# Mutating a nanobody against a prefoldin 5-like protein

The target is the prefoldin 5-like protein from Trypanosomatidae.

Target sequence: MSVNVYQLPIEQLEGLKEQLDNDMRSLGAAYDGLYNGRCRYQDNHDVVDQYRAVCENAAKTEAAQEVLVCMTSSLFVRGTVVPSDKVLVDVGTGYFLEQSMEHAKKYFTSRAAQIKESMDQVEKTIAVKQRQQNQVIDALQQKTLAMQRYREEHGEE

Starting nanobody (VHH), numbered sequentially along the chain: EVQLVESGGGLVQPGGSLTLSCAASGSTPSIYIMAWYRQAPGKKRELVAGITYSGSTKYADSVKGRFTISRDNAKNSVYLQMNSLRAEDTAVYYCAVRLFYPPSRPHWGQGTLVTVSS

Structure prediction before any mutation:
């Protein structure tokens, strides 16, 4: 059994509008989180390729890649990058897995795809809530206009 | 189809202020990101500021502290308050939006010229 929003009193419509506005804000924030998370996994995929290039160049030139290692905001030590065909990947909950660069890229691609699926579901929910929001706003506008016309026809301001 | 109507560009003195506005109209879109980009002569188009539906903002380093982006979700409108304008802010400013659904390419406005000159 469904409720026709155009039959609801103004006070109930205002409450429903507030609830839908809050739902939309929460869904938008969830979408922001998913979007940023997907971007980070895509960036991680690209960074693995950048690291591969560094390792290949270091092997080719036999030159150590020097870096500054931050101990504190005011204290740095010199270090070198030890070339490797493996990386450590945080696979969640602080658990790290040593993986080949190829496997790490596949992991990041897979995680980005999983997040995309979640984003698609949130998009569908947002579309439904937006349609409900528009109906409630339209119902409120119709009731306000009807009340104004009644007052004008019966000598009220 | 999303249609973008930009306004507020013009000529202003250095140190002055302008407010750019952009309203999205047409069908009732679910707009995720509303943003301003700019393109100075001979330069690449660059992001100036963006704002999501939930209110999260992002600014180019060159405009932080001087420009403020805001949006009105009820009106599907985005605003860019530009303060302390400099000659290097001279550019064509473009409104851009990206929808939640369908999550296709960004939609661009026609652009509005901002000139900062004495």
């Amino acid at each position: 059994m469904s409720v026709n929003v155009y039959q609801l009193p103004i006070e109930q419509l205002e409450g429903l509008k507030e609830q839908l506005d809050n739902d939309m804000r929460s869904l938008g924030a969830a979408y922001d989180g998913l979007y940023n998370g997907r971007c980070r996994y895509q960036d991680n995929h690209d960074v693995v390729d950048q690291y591969r290039a560094v390792c290949e160049n270091a092997a080719k030139t036999e030159a150590a890649q020097e870096v500054l290692v931050c101990m504190t905001s005011s204290l740095f030590v010199r270090g070198t990058v030890v070339p490797s065909d493996k990386v450590l990947v945080d696979v969640g909950t602080g658990y790290f897995l040593e993986q080949s660069m190829e496997h790490a890229k596949k992991y990041f691609t897979s995680r980005a795809a999983q997040i995309k699926e979640s984003m698609d579901q949130v998009e569908k929910t947002i579309a439904v809530k937006q349609r409900q929001q528009n109906q409630v706003i339209d119902a409120l506008q119709q009731k306000t206009l009807a009340m104004q016309r009644y007052r004008e026809e019966h000598g009220e301001e | 189809e999303v249609q973008l109507v930009e306004s507020g560009g013009g000529l202003v003195q250095p140190g002055g202020s302008l407010t750019l506005s952009c309203a999205a109209s047409g069908s009732t879109p679910s707009i995720y990101i509303m943003a301003w980009y700019r393109q100075a002569p001979g330069k690449k188009r660059e992001l100036v500021a963006g704002i999501t539906y939930s209110g999260s903002t992002k600014y180019a380093d060159s405009v932080k502290g001087r420009f403020t982006i805001s949006r009105d979700n009820a009106k599907n409108s985005v605003y860019l308050q530009m303060n302390s304008l400099r000659a290097e802010d001279t550019a064509v400013y473009y409104c851009a939006v990206r929808l939640f659904y369908p999550p296709s390419r960004p939609h661009w406005g026609q652009g509005t010229l901002v000139t900062v000159s004495s």

Every structure and every effect on binding described here is predicted by computation, not measured.

## Step 1: Y32K

The mutation Y32K, in the binder's CDR1, is predicted to reduce affinity. The template, meaning the best design so far, remains the starting sequence.

Binder Y32 rests against target Y31, D32 and Y35, and also hydrogen-bonds to that aspartate. Lysine might seem a natural partner for an acid, but the variant cannot be placed on the target with confidence. A positive charge probably does not make up for a ring that fits among aromatic neighbours while presenting a hydroxyl.

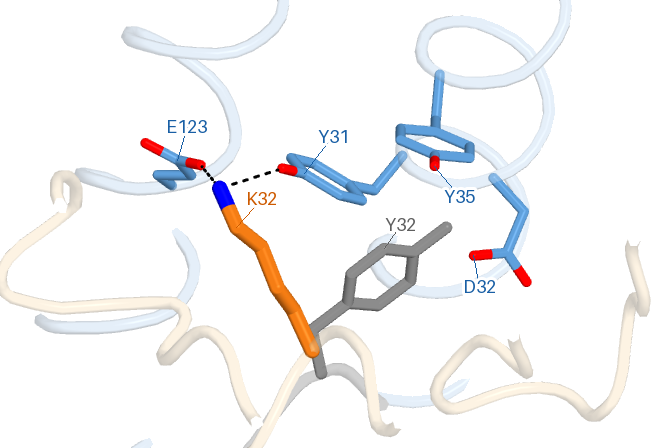
Y32K beside target Y31, D32, Y35 and E123, with the old side chain in gray, the new one in orange and target residues in blue. The close-ups each come from a single predicted structure, whose polar contacts are dashed; the text goes by what most predictions agree on, which may be fewer bonds.

## Step 2: T52L

With T52L in CDR2, predicted engagement with the target fades sharply, and the template keeps its threonine.

Binder T52 touches target D32 and forms a hydrogen bond with it. The leucine variant has no reliable bound model, so the reason must be inferred: it removes a hydroxyl and puts a larger, nonpolar group beside a carboxylate that needs polar partners.

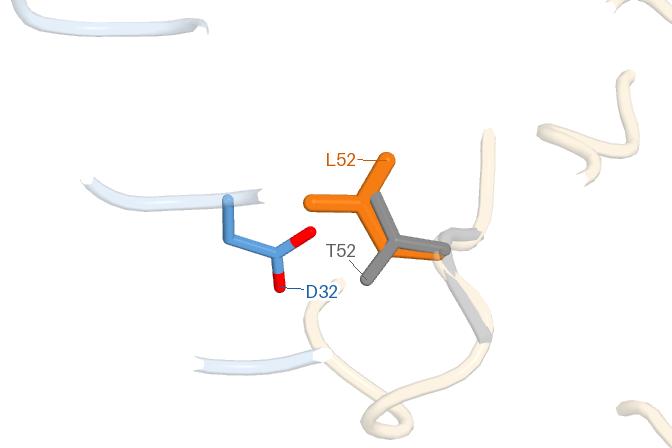
T52L near target D32, with the variant laid onto the earlier design's pose.

## Step 3: R98F

Variant R98F, altered in CDR3, has lower predicted affinity than the template and is set aside.

Binder R98 lies against target Y35. Phenylalanine could in principle pair with that ring, yet no convincing binding arrangement emerges. The reach or charge of arginine, whose flat cationic end suits aromatic faces, may matter here.

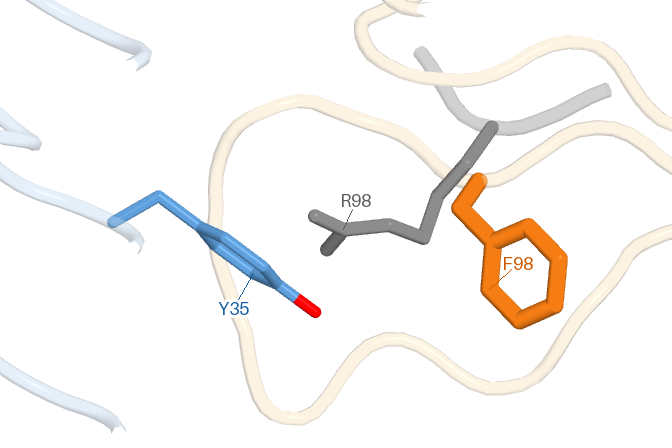
R98F next to target Y35.

## Step 4: S54N/R98K

With S54N/R98K, spanning CDR2 and CDR3, the modelled interaction is severely undermined. Neither mutation is kept.

In the template, binder S54 sits against target G28 and A29 and hydrogen-bonds to target D32, while binder R98 meets target Y35. Where the replacements would sit is uncertain. Asparagine may be too large for so close an approach to the helix, and lysine keeps the charge of arginine without its flat end. Since both change together, the loss cannot be assigned to either.

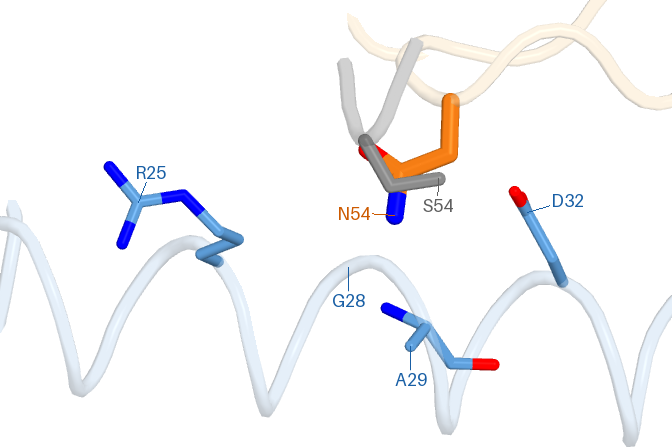
S54N with target R25, G28, A29 and D32.

## Step 5: Y53F

The prediction for Y53F, in CDR2, is affinity-reducing, so the template stands.

Binder Y53 leans on target M24, a contact that phenylalanine should also be able to make. Nevertheless, the variant's position on the target is poorly defined. The hydroxyl seems to contribute something, although the template's contacts do not show what.

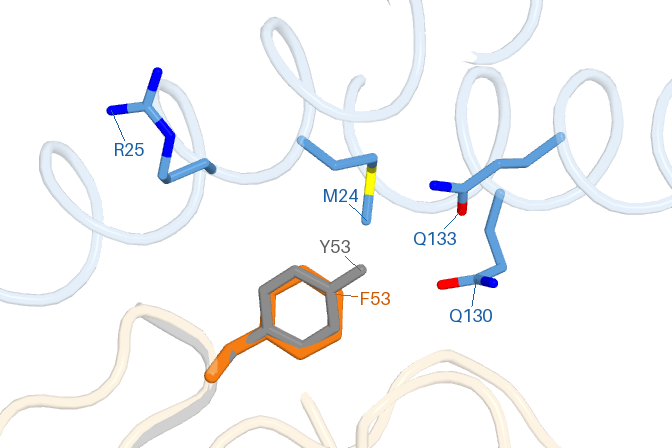
Y53F among target M24, R25, Q130 and Q133, with the variant superimposed on the earlier design's pose.

## Step 6: Y32W

The Y32W variant's engagement with the target is expected to fade greatly, and tyrosine stays.

Tryptophan preserves aromatic character at the position facing target Y31, D32 and Y35, but gives no trustworthy model of the complex. Its ring system is larger and its hydrogen-bond donor points elsewhere. The site appears to need the particular shape and hydroxyl of tyrosine more than aromaticity as such.

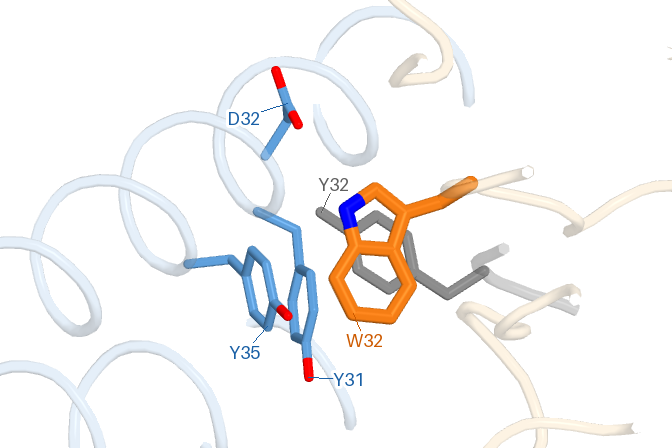
Y32W beside target Y31, D32 and Y35.

## Step 7: T52H

For variant T52H, computed affinity is far lower than the template's, and the mutation is dropped.

Unlike leucine, histidine can donate a hydrogen bond, so it might have replaced the link from binder T52 to target D32. No dependable placement is found, however. Both replacements are bulkier than threonine, which suggests that this position needs a side chain that is small as well as polar.

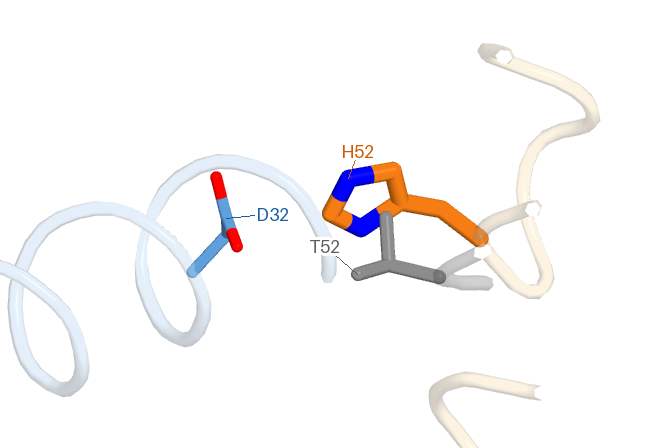
T52H next to target D32.

## Step 8: Y32R

Owing to Y32R, the predicted interaction is badly undermined. The template is unchanged.

Arginine could in theory form a salt bridge with target D32 and stack on target Y31 or Y35, the residues that the binder's tyrosine touches. The modelling settles on no such arrangement with confidence. As with lysine, complementary charge seems a poor substitute for fit.

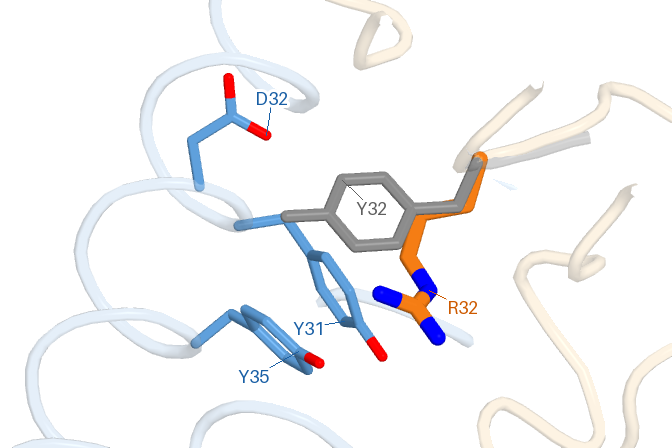
Y32R with target Y31, D32 and Y35, the variant being overlaid on the earlier design's pose.

## Step 9: P102S

The CDR3 mutation P102S is predicted to enhance affinity, and this variant becomes the template.

Neither proline nor serine at binder position 102 makes a persistent contact with the target at this stage. The gains appear elsewhere, as binder I33 and P103 both come to rest against target Y35. Proline restricts the backbone, so replacing it plausibly lets the loop settle differently. A residue can thus influence an interface without being part of it.

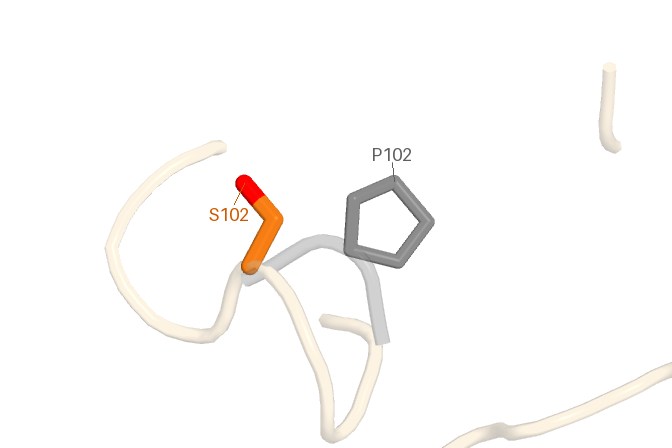
P102S, with the old binder laid onto the new pose and no target residue close enough to draw.

## Step 10: P29T

With P29T in CDR1, predicted engagement intensifies. The template now carries P29T/P102S.

The backbone of binder P29 hydrogen-bonds to target Q130. Threonine only grazes that glutamine, and the backbone of neighbouring binder T28 takes up a hydrogen bond to it instead. This exchange does not obviously explain the gain, though it suggests that removing the proline lets CDR1 adjust its path.

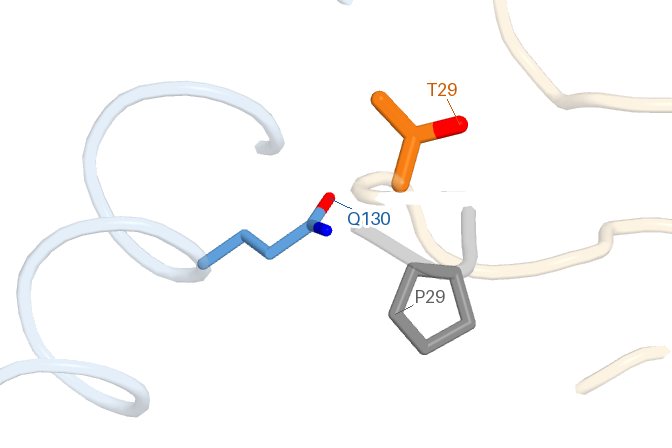
P29T near target Q130.

## Step 11: Y101S/P103D

Variant Y101S/P103D, with both mutations in CDR3, has higher predicted affinity than the template. Both are carried forward, giving P29T/Y101S/P102S/P103D.

Binder Y101 only brushes target E123, and serine likewise makes light contact, with target Y31 and E123. At binder position 103, proline's packing against target Y35 gives way to a salt bridge between aspartate and target K116. Between the two mutations, binder S102 now hydrogen-bonds to target D120 and E123 through its side chain, and to E123 through its backbone as well.

In exchange, the backbone hydrogen bonds from binder T28 to target Q130 and from binder F100 to target Y31 disappear. A more polar loop seems to suit this charged stretch of helix, but neither mutation is tested alone, so the credit belongs to the pair.

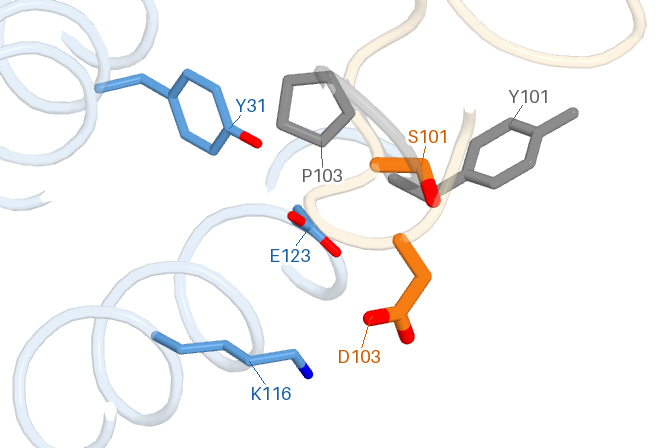
Y101S/P103D with target Y31, K116 and E123, the old binder being laid onto the new pose.

## Step 12: S56K

Under S56K, in CDR2, the modelled interaction is essentially undisturbed, and the template keeps serine.

Binder S56 scarcely reaches target D32. Lysine lies against it more fully, though without forming a salt bridge, and the side-chain hydrogen bond from binder S102 to target E123 is lost. These changes may offset each other, or both may be minor.

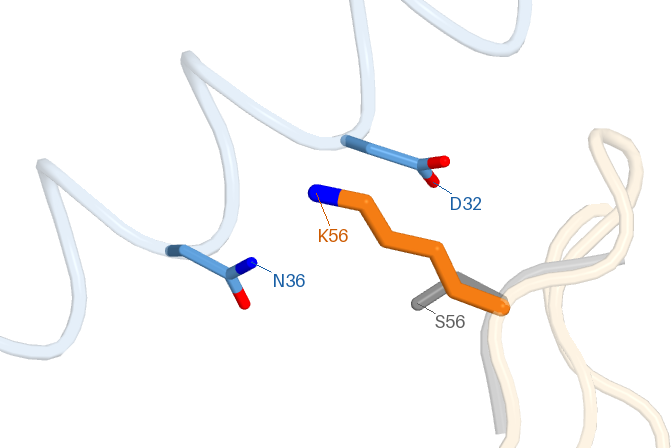
S56K beside target D32 and N36.

## Step 13: Y32L

The prediction for Y32L is strongly affinity-reducing, and the mutation is not adopted.

Leucine offers hydrophobic surface to target Y31 and Y35, but has neither a flat ring nor a donor for target D32. Even with the remodelled loops, the variant has no well-defined bound position. Taken with lysine, tryptophan and arginine, this suggests that tyrosine is favoured for providing shape and hydrogen bonding together.

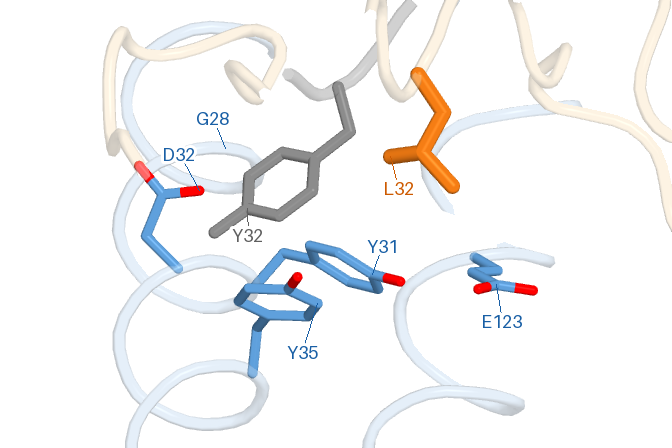
Y32L among target G28, Y31, D32, Y35 and E123.

## Step 14: I33L

The I33L variant's engagement is expected to remain about steady, so the template retains isoleucine.

Binder I33, in CDR1, sits against target Y35, whereas leucine only skims it. Meanwhile the backbone hydrogen bond from binder T28 to target Q130 returns. The position appears to tolerate different branching in a hydrophobic side chain of the same size.

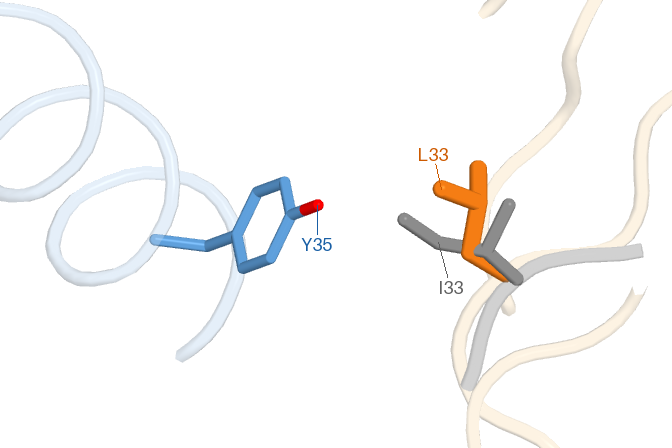
I33L next to target Y35.

## Step 15: S104G

Variant S104G, altered in CDR3, is similar to the template in computed affinity and is not carried forward.

Neither serine nor glycine here holds a lasting contact with the target. Binder T28 gains its backbone hydrogen bond to target Q130, while binder S102 loses its side-chain bond to target E123. Such bonds come and go among variants that fare alike, so one should be wary of reading much into any one of them.

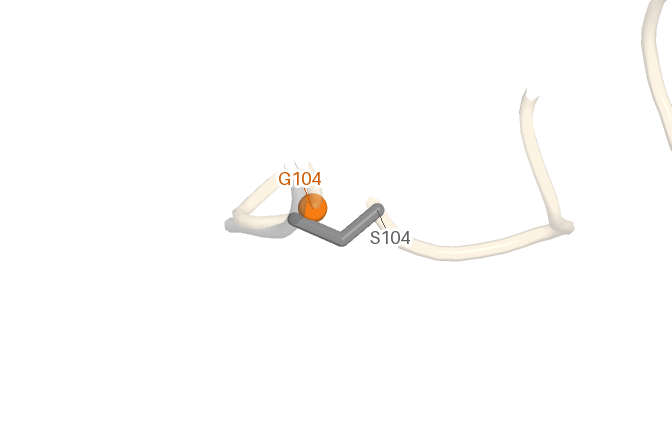
S104G, with no target residue near enough to be drawn.

## Step 16: Y53F/S54E

Because of Y53F/S54E, in CDR2, the predicted interaction is heavily undermined, and the template stays as it is.

Binder F53 still contacts target M24, as the tyrosine does. Binder E54 keeps serine's contact with target A29, but puts a negative charge near target D32 where serine offers a hydrogen bond. Binder T52 loses both its packing and its hydrogen bond with that aspartate. Further away, binder S101 gains a backbone hydrogen bond to target Y31, and binder S102 loses its side-chain bond to target E123.

Repulsion between the carboxylates is a plausible cause. However, Y53F alone is unfavourable in step 5 and S54E is never tested alone, so both may contribute.

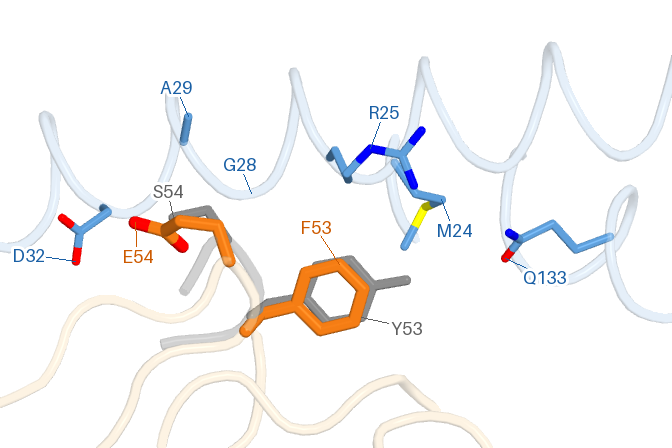
Y53F/S54E with target M24, R25, G28, A29, D32 and Q133.

## The resulting design

The best design overall is the template from step 11, carrying P29T/Y101S/P102S/P103D. It is predicted to bind far better than the starting nanobody, and its interface is modelled with moderate confidence.

Final sequence: EVQLVESGGGLVQPGGSLTLSCAASGSTTSIYIMAWYRQAPGKKRELVAGITYSGSTKYADSVKGRFTISRDNAKNSVYLQMNSLRAEDTAVYYCAVRLFSSDSRPHWGQGTLVTVSS

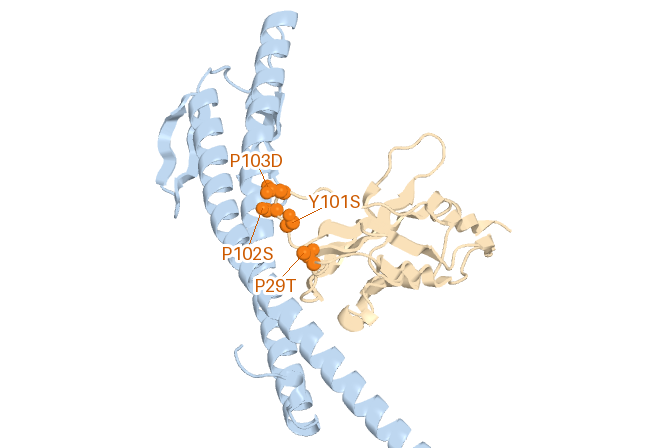
The whole final complex, with the target in pale blue, the binder in pale orange and the side chains that differ from the start as orange spheres.

## What this target wants from a binder

The predictions favour a set of hydroxyl groups around target D32, supplied by binder Y32, T52 and S54. Binder position 32 prefers tyrosine, whose ring also meets target Y31 and Y35, over every alternative tried. Binder positions 52 and 54 appear best kept small and polar, although the evidence for 54 comes only from paired mutations.

Hydrophobic contacts surround this centre. Binder Y53 covers target M24 and fares better with its hydroxyl. Binder I33 meets target Y35, with leucine an acceptable substitute. Binder F100, which is never varied, lies against target G28, Y31 and I126. Arginine is favoured over phenylalanine at binder position 98 in the starting design, though it is not among the main final contacts.

Toward the target's helical stretch from K116 to Q130, the models favour polar loops without the prolines at binder positions 29, 102 and 103. Binder D103 pairs with target K116, and binder S30 hydrogen-bonds to target Q130. Binder S102 hydrogen-bonds to target D120 and E123, touches target M119 and reaches target R38 through its backbone.

The predictions argue against replacing binder Y32, adding bulk at binder position 52 and, less certainly, placing a larger or acidic residue at binder position 54. Positive charge near target D32 brings no predicted gain in any variant tried: what the models favour there is a neutral hydrogen-bond donor of fitting size and shape.